# Mutations in a minibinder against a DUF2695 domain-containing protein

The target is a DUF2695 domain-containing protein from Phycicoccus sp.

Target sequence: MVGSVEEPKGELITLSESMTSPRGSECLFCYTYRMLSGLGCNGTLLWAARWRDLRAPRAKALERRLGDRGGYCDCEIFMNGWTASPTVTTYDFETDEEVWPNPMPACPGARRWSTQPCPLWLPISRQGGAW

Starting binder sequence: NKKIKIIFIFYLFMQIVLEKLQNSMTKEEKEIYLELLQEEAEDIEYLIDEEEDEDSDEEMIRLLDEMLENYEELMEIIERAQ

Structure prediction before any mutation:
């Protein structure tokens, strides 16, 4: 009677880890966007840091480098720092807006240990330029 | 000049680490060098990003990419070393 309660716990942990793991050579930004879209942002760099811990554990400056572009939580990475490449978006002239695909295409991959985006993402440029 | 500095550091690191690999590394040495190489590779990636943001110098971008590939290969070798 009591023993059956504890047996599903290990399966739930394994499934949770599988659902929140980076896929193949998925880059930091594709992973973080996928987690953000599916599970949301808690106001921190939770997903970006999880990716780092699993794929580039020695990238100890990640939070500083993301913060340099205004990314202080997972959602701010995409609000302030990086945007989808025009090669994958479409323009809707009814709304005068660039429309991102839903879902994003499969990540083409990133260099091993690299925290830089794959070609699906571009830095939001402005920032250092004219200002 | 930031670019000249990073090229100079690249040659210095490659020389030092390759020499260490021939003489074997302790576990602690491997981790120190892997962390240093990670930081240098990230600095190279930032320089590539800056170069693409300005009037880009395609020769400089090619050089930085080649340096980055060499660092990544070295990190793999160090990680596998007994």
């Amino acid at each position: 009677m009591v023993g059956s309660v504890e047996e599903p716990k290990g399966e739930l942990i394994t499934l949770s880890e599988s659902m929140t793991s980076p896929r193949g050579s998925e880059c930091l930004f594709c992973y973080t966007y996928r987690m953000l879209s599916g599970l949301g942002c808690n106001g921190t760099l939770l997903w970006a840091a999880r990716w780092r811990d699993l794929r580039a554990p020695r990238a100890k400056a990640l939070e500083r480098r993301l913060g340099d572009r205004g990314g202080y939580c997972d959602c701010e990475i995409f609000m302030n720092g990086w945007t989808a490449s025009p090669t994958v978006t479409t323009y809707d002239f009814e709304t005068d807006e660039e429309v991102w695909p839903n879902p994003m295409p499969a990540c083409p991959g990133a260099r091993r240990w690299s925290t830089q985006p794959c070609p699906l993402w571009l830095p939001i440029s402005r920032q250092g330029g004219a200002w | 000049n930031k670019k000249i500095k990073i090229i100079f550091i690249f040659y210095l690191f490659m020389q030092i680490v390759l020499e260490k690999l021939q003489n074997s590394m302790t576990k602690e040495e491997k981790e120190i060098y892997l962390e240093l190489l990670q930081e240098e590779a990230e600095d190279i990636e930032y320089l590539i990003d800056e170069e693409e943001d300005e009037d880009s110098d395609e020769e400089m971008i090619r050089l930085l990419d080649e340096m980055l590939e060499n660092y990544e290969e070295l990190m793999e070798i160090i990680e596998r070393a007994q």

All structures and outcomes here are computed, not measured, and real binding may differ.

## Trial 1: tyrosine 46 to glutamate

Tyr46, in the binder's second helix, packs against the target's Arg65. What happens with glutamate there?

Result: The variant scores level with the parent sequence and is not kept. Glu46 forms a salt bridge with Arg65, while the binder's Glu35 loses one with Lys60, so the changes may cancel.

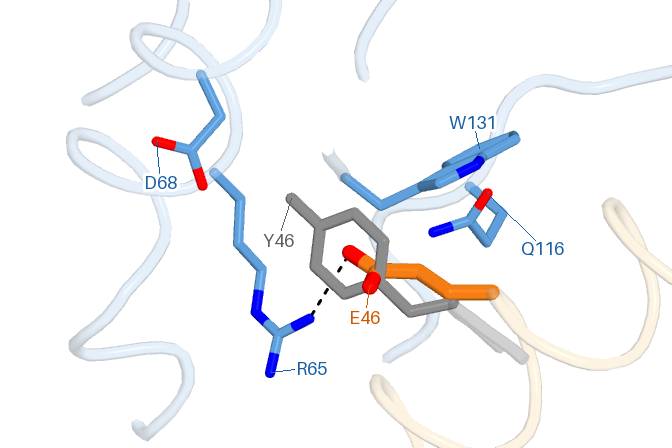
Tyrosine 46 to glutamate near Arg65 and Asp68, with the old side chain gray, the new one orange and target residues blue. Throughout, dashed lines are the polar contacts of just the one model drawn; the discussion ignores those that don't recur across predictions.

## Trial 2: glutamate 42 to phenylalanine

Glu42, a turn earlier, lies against the target's Arg65 and pairs with its charge. How does phenylalanine fare?

Result: It ranks lower, and the model cannot place the binder reliably. A nonpolar ring probably cannot replace the carboxylate's polar interactions.

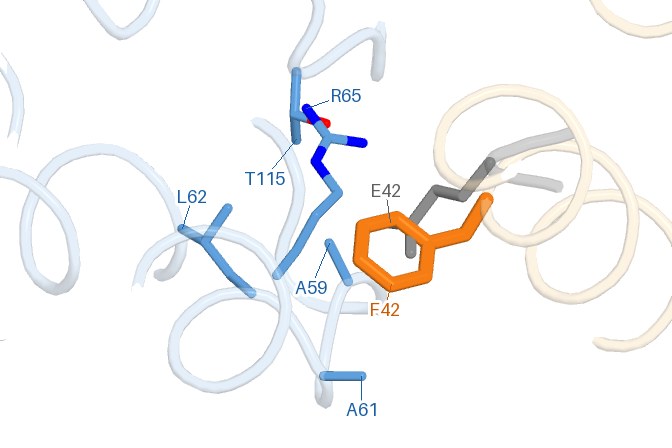
Glutamate 42 to phenylalanine, near the target's Ala61, Leu62 and Arg65.

## Trial 3: glutamate 45 to aspartate

The binder's Glu45 hydrogen-bonds to Ser114 and rests against Gln116 in a target loop. What does shortening it do?

Result: The predicted effect is negative, and the binding mode becomes uncertain. Aspartate keeps the charge but may not reach the loop.

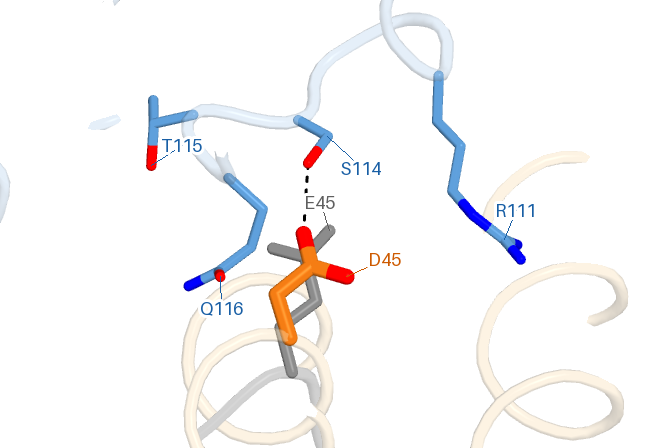
Glutamate 45 to aspartate, near the target's Ser114, Thr115 and Gln116.

## Trial 4: glutamine 38 to aspartate, glutamate 72 to tryptophan

Gln38 touches the target's Arg58 and Ala59 and hydrogen-bonds to the Trp113 backbone. Glu72, in the binder's third helix, forms a salt bridge with Arg111. What follows when both change?

Result: The pair scores below the parent sequence, with no dependable placement. Aspartate may miss the backbone bond, or tryptophan may crowd the loop; the trial cannot separate them.

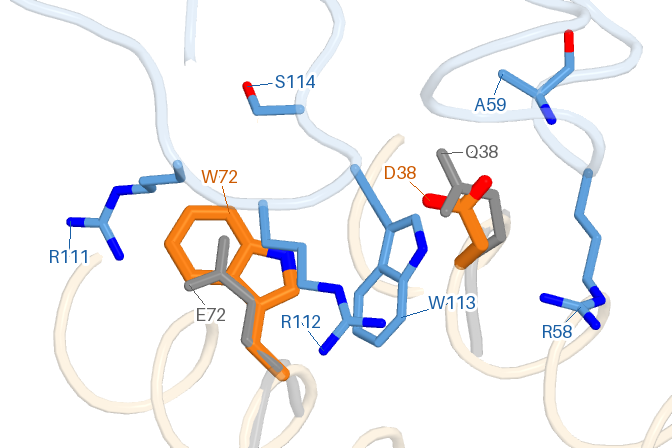
Glutamine 38 to aspartate and glutamate 72 to tryptophan, overlaid on the earlier pose near Arg58, Arg111 and Trp113.

## Trial 5: leucine 34 to methionine, glutamate 79 to methionine

Leu34 packs against the target's Arg58, while Glu79 pairs with Arg112 and touches Trp113. How do two methionines compare?

Result: The variant ranks lower, and its position on the target is unresolved. Losing the Arg112 salt bridge is a possible cause, though either mutation could be responsible.

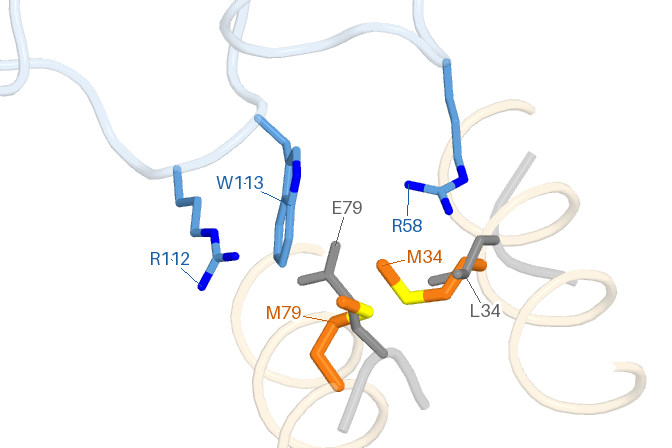
Leucine 34 and glutamate 79, both to methionine, near the target's Arg58, Arg112 and Trp113.

## Trial 6: leucine 34 to methionine

What does methionine do alone in place of Leu34, the second-helix residue against the target's Arg58?

Result: It scores above the parent sequence and is carried forward. Met34 touches both Arg58 and Trp113, probably because it is longer and more flexible. The binder's Glu42 shifts toward the Ala61 backbone, and Glu45 replaces Glu42 and Asp43 in pairing with Arg65. This points to the Glu79 mutation as the problem in trial 5.

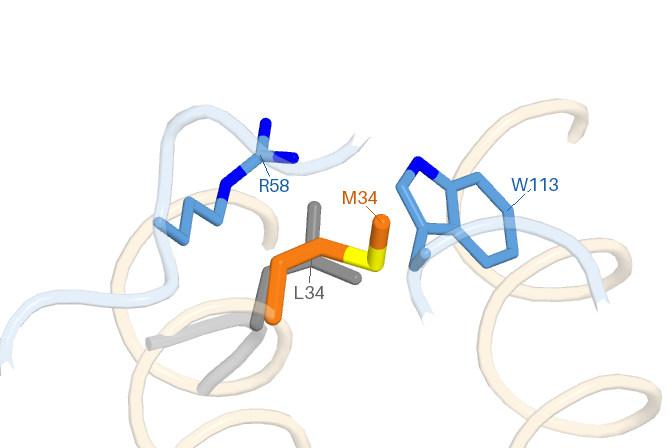
Leucine 34 to methionine, beside the target's Arg58 and Trp113.

## Trial 7: glutamate 35 to aspartate, aspartate 53 to alanine

Glu35 leans on the target's Arg58, while Asp53, at the end of the second helix, has no lasting contact. What comes of shrinking both?

Result: The predicted effect is positive, and both mutations join the parent sequence. Asp35 forms a salt bridge with Arg58, and Ala53 packs against Pro123, a nonpolar ring that suits a methyl group. The binder's Glu42 also gains a hydrogen bond to the Leu62 backbone. Neither mutation can be credited alone.

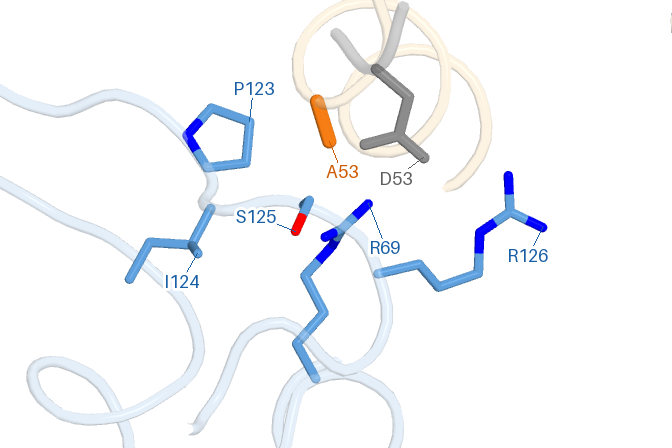
Aspartate 53 to alanine near the target's Pro123, with the old binder overlaid on the new pose.

## Trial 8: glutamine 38 to glutamate, glutamate 42 to arginine

Gln38 bonds to the target's Trp113 backbone, and Glu42 now bonds to the backbone of Lys60, Ala61 and Leu62. What if one turns acidic and the other basic?

Result: The variant ranks far lower, with no trustworthy complex. Glutamate cannot donate hydrogen bonds as glutamine does, and arginine cannot accept them from backbone NH groups, so either may contribute.

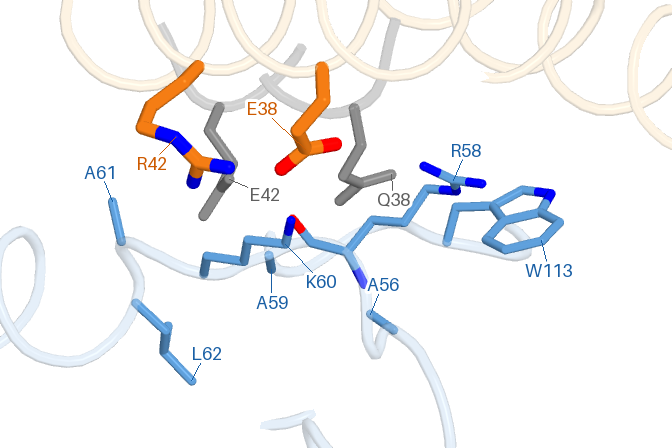
Glutamine 38 to glutamate and glutamate 42 to arginine, near the target's Arg58 to Leu62 and Trp113.

## Trial 9: aspartate 35 to tyrosine, tyrosine 46 to aspartate

Asp35 pairs with the target's Arg58, while Tyr46 packs against Arg65 and Asp68 and hydrogen-bonds to the latter. What does swapping them do?

Result: The swap scores far below the parent sequence and leaves the docking unclear. Tyr35 may be too bulky, or Asp46 too short and repelled by Asp68. Glutamate was tolerated at 46 earlier, so losing the ring may not be the cause.

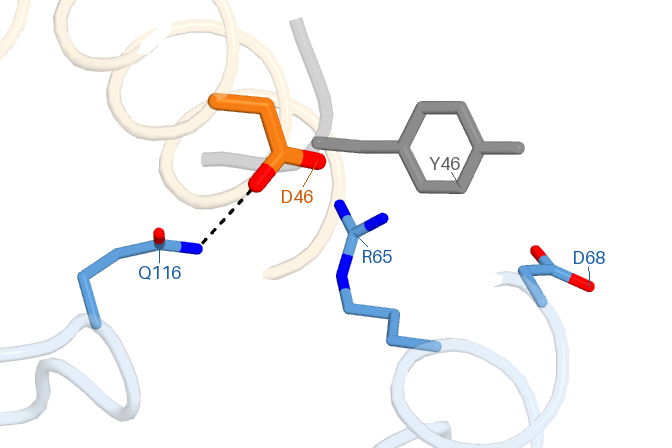
Tyrosine 46 to aspartate, near the target's Arg65, Asp68 and Gln116.

## Trial 10: methionine 75 to tryptophan

Met75, in the binder's third helix, lies against the target's Trp113. How does a large aromatic compare?

Result: The predicted effect is strongly negative, and no reliable arrangement emerges. A rigid indole probably does not fit where methionine can bend around Trp113.

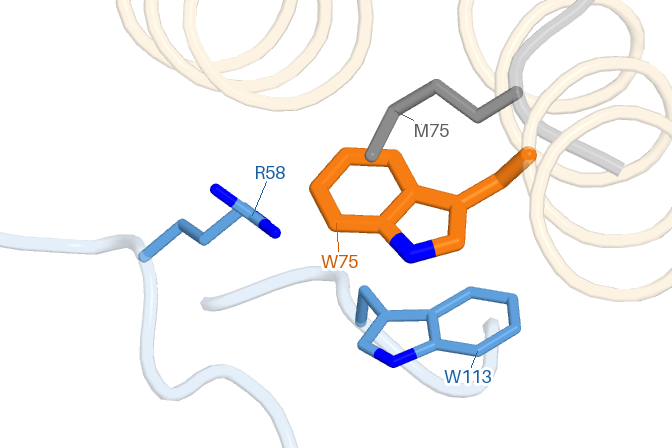
Methionine 75 to tryptophan, near the target's Arg58 and Trp113.

## Trial 11: glutamate 31 to leucine

Glu31, early in the second helix, forms a salt bridge with the target's Arg58. What happens with leucine?

Result: The design ranks much lower and cannot be positioned with confidence. Leucine offers no charge, which suggests that this salt bridge helps anchor the helix.

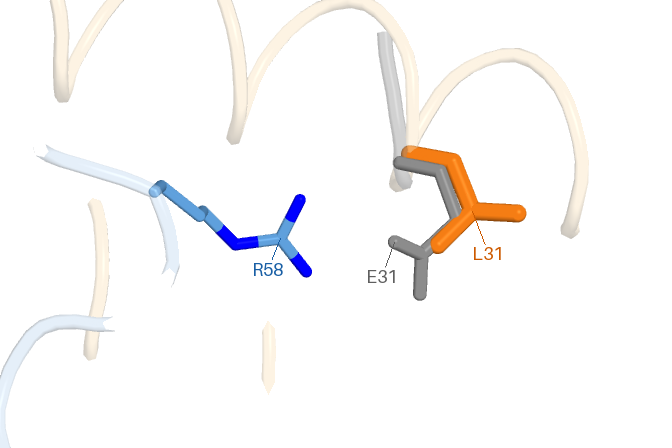
Glutamate 31 to leucine, overlaid on the earlier pose beside the target's Arg58.

## Trial 12: aspartate 35 to glutamine

Asp35 also pairs with the target's Arg58. What does a longer, neutral side chain do?

Result: Glutamine scores above aspartate and enters the parent sequence. Gln35 hydrogen-bonds to the Arg58 backbone and packs against Arg58 and Lys60, although the binder's Glu72 loses its salt bridge with Arg111. Reach and a backbone bond seem to matter more here than charge.

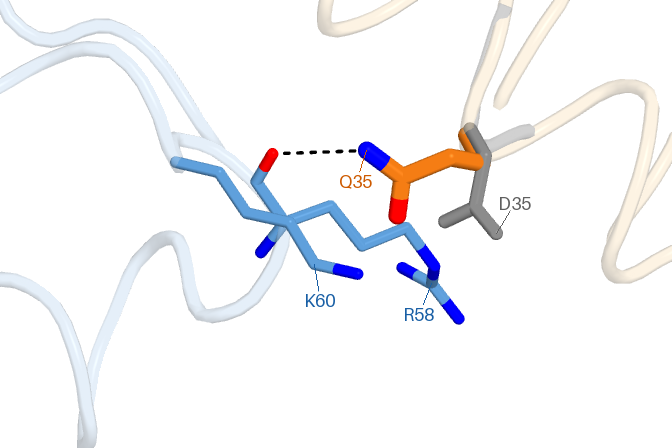
Aspartate 35 to glutamine, beside the target's Arg58 and Lys60.

## Trial 13: lysine 27 to proline

Lys27, at the start of the second helix, makes no consistent contact with the target. How does proline fare?

Result: The ranking is essentially unchanged, and lysine stays. Pro27 also remains clear of the target, and proline is often tolerated in a helix's first turn.

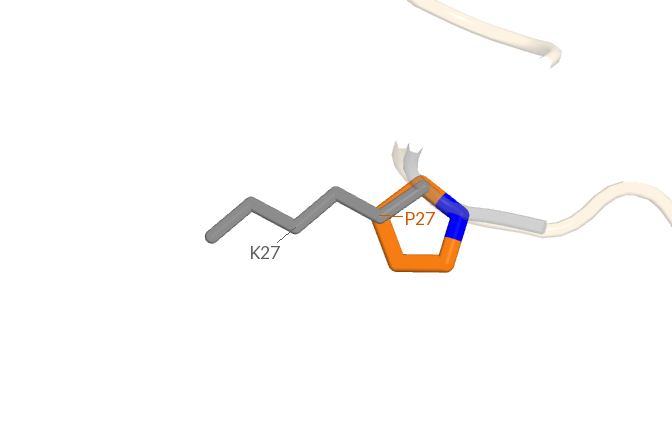
Lysine 27 to proline, with no target residue close enough to draw.

## Trial 14: glutamate 72 to tyrosine

Glu72 lies along the target's Arg111, Arg112 and Trp113 and bonds to the Arg112 backbone. What does tyrosine change?

Result: The predicted effect is neutral, so the parent sequence stands. Tyr72 packs against Arg111, Trp113 and Ser114, perhaps making up for the lost backbone bond. The binder's Asp65 trades its Arg111 salt bridge for a hydrogen bond to Gln116.

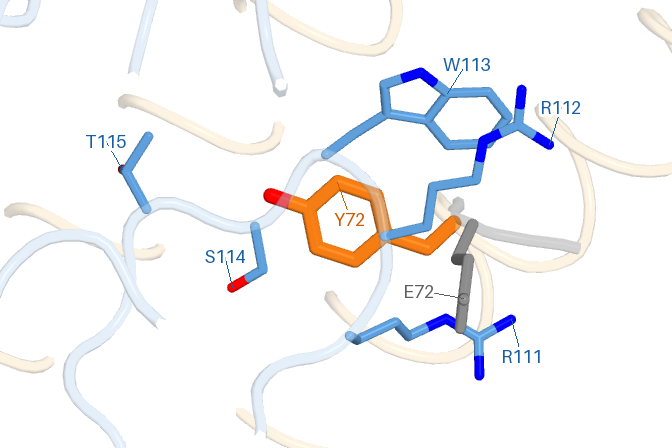
Glutamate 72 to tyrosine, along the target's Arg111 to Thr115.

## Trial 15: glutamate 54 to tyrosine, glutamate 69 to isoleucine

Glu54, in a binder loop, hydrogen-bonds to the target's Gln127, and Glu69, in the third helix, pairs with Arg111. What follows from two uncharged replacements?

Result: Together they score below the parent sequence. Tyr54 rests against Arg126 and Ile69 against Arg111, but both original polar bonds disappear, as does the binder's Ala53 contact with Pro123. A new salt bridge from its Glu50 to Arg69 apparently does not compensate.

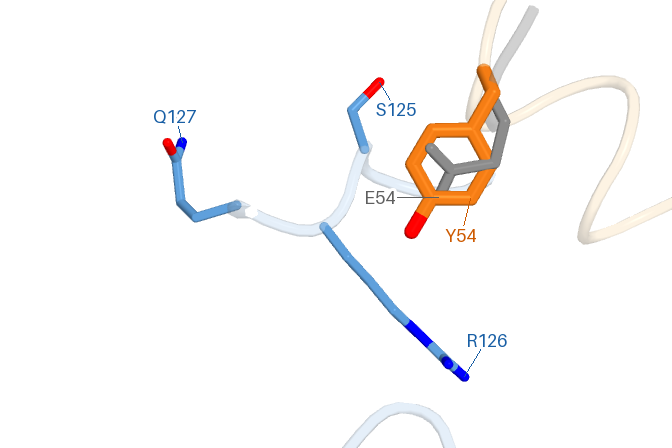
Glutamate 54 to tyrosine, near the target's Ser125, Arg126 and Gln127.

## Trial 16: glutamate 54 to leucine, glutamate 79 to arginine

Glu54 bonds to the target's Gln127, and Glu79 contacts Arg112 and Trp113. What do leucine and arginine do in their places?

Result: The variant ranks far lower, with no settled binding geometry. Arg79 would likely repel Arg112, in line with trial 5, but losing the Glu54 hydrogen bond may also count.

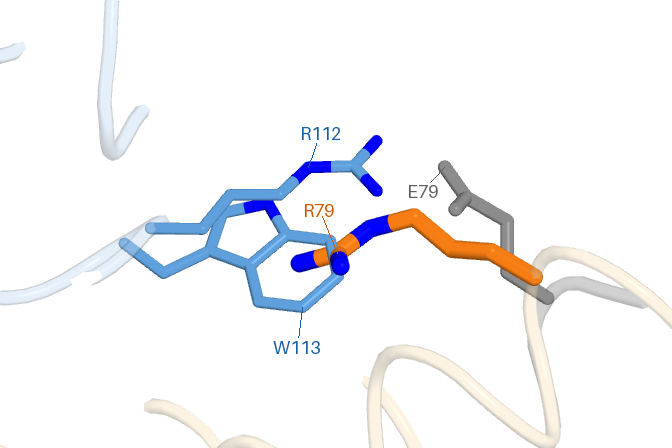
Glutamate 79 to arginine, overlaid on the earlier pose near the target's Arg112 and Trp113.

## Trial 17: aspartate 49 to glutamate

The binder's Asp49 forms a salt bridge with Arg65 in a target helix. What does lengthening it do?

Result: The predicted effect is negative, and aspartate stays. Glu49 pairs with Arg65 and Arg69 and touches Trp82 and Pro123, but the binder's Glu42 loses its bonds to the Lys60 and Leu62 backbone. The added contacts may shift the helix away from a more valuable site.

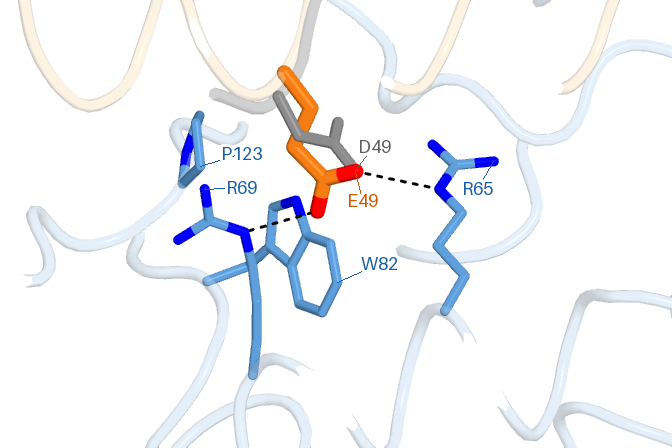
Aspartate 49 to glutamate, near the target's Arg65, Arg69, Trp82 and Pro123.

## The final design

The best design comes from trial 12 and carries leucine 34 to methionine, glutamate 35 to glutamine and aspartate 53 to alanine. It ranks far higher than the start, with a confidently predicted interface.

Final sequence: NKKIKIIFIFYLFMQIVLEKLQNSMTKEEKEIYMQLLQEEAEDIEYLIDEEEAEDSDEEMIRLLDEMLENYEELMEIIERAQ

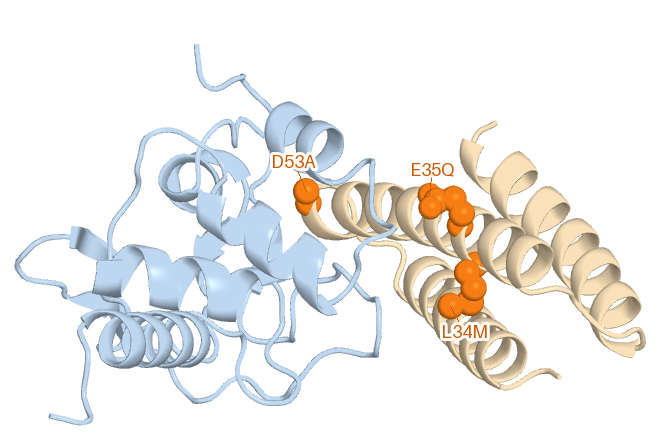
The final complex, with the target pale blue, the binder pale orange and the changed side chains as orange spheres.

## What this target wants

The predictions favor binder acids facing the target's arginines: Glu31 at Arg58, Glu45 and Asp49 at Arg65, and Glu79 at Arg112. They also favor polar side chains that reach the target's loop backbones, namely Gln35, Glu42 and Glu45, and flexible methionines at 34 and 75 against Trp113. Gln38, Ala53, Glu54 and Glu69 look worth keeping, although they changed only in paired mutations. Positions 27, 46 and 72 show some tolerance.

The predictions argue against nonpolar residues at 31, 42 and 79, tryptophan at 75, and probably positive charges at 42 and 79. Length matters even when charge is preserved: glutamate is preferred at 45 and aspartate at 49, where extra contacts come at the expense of Glu42's backbone bonds.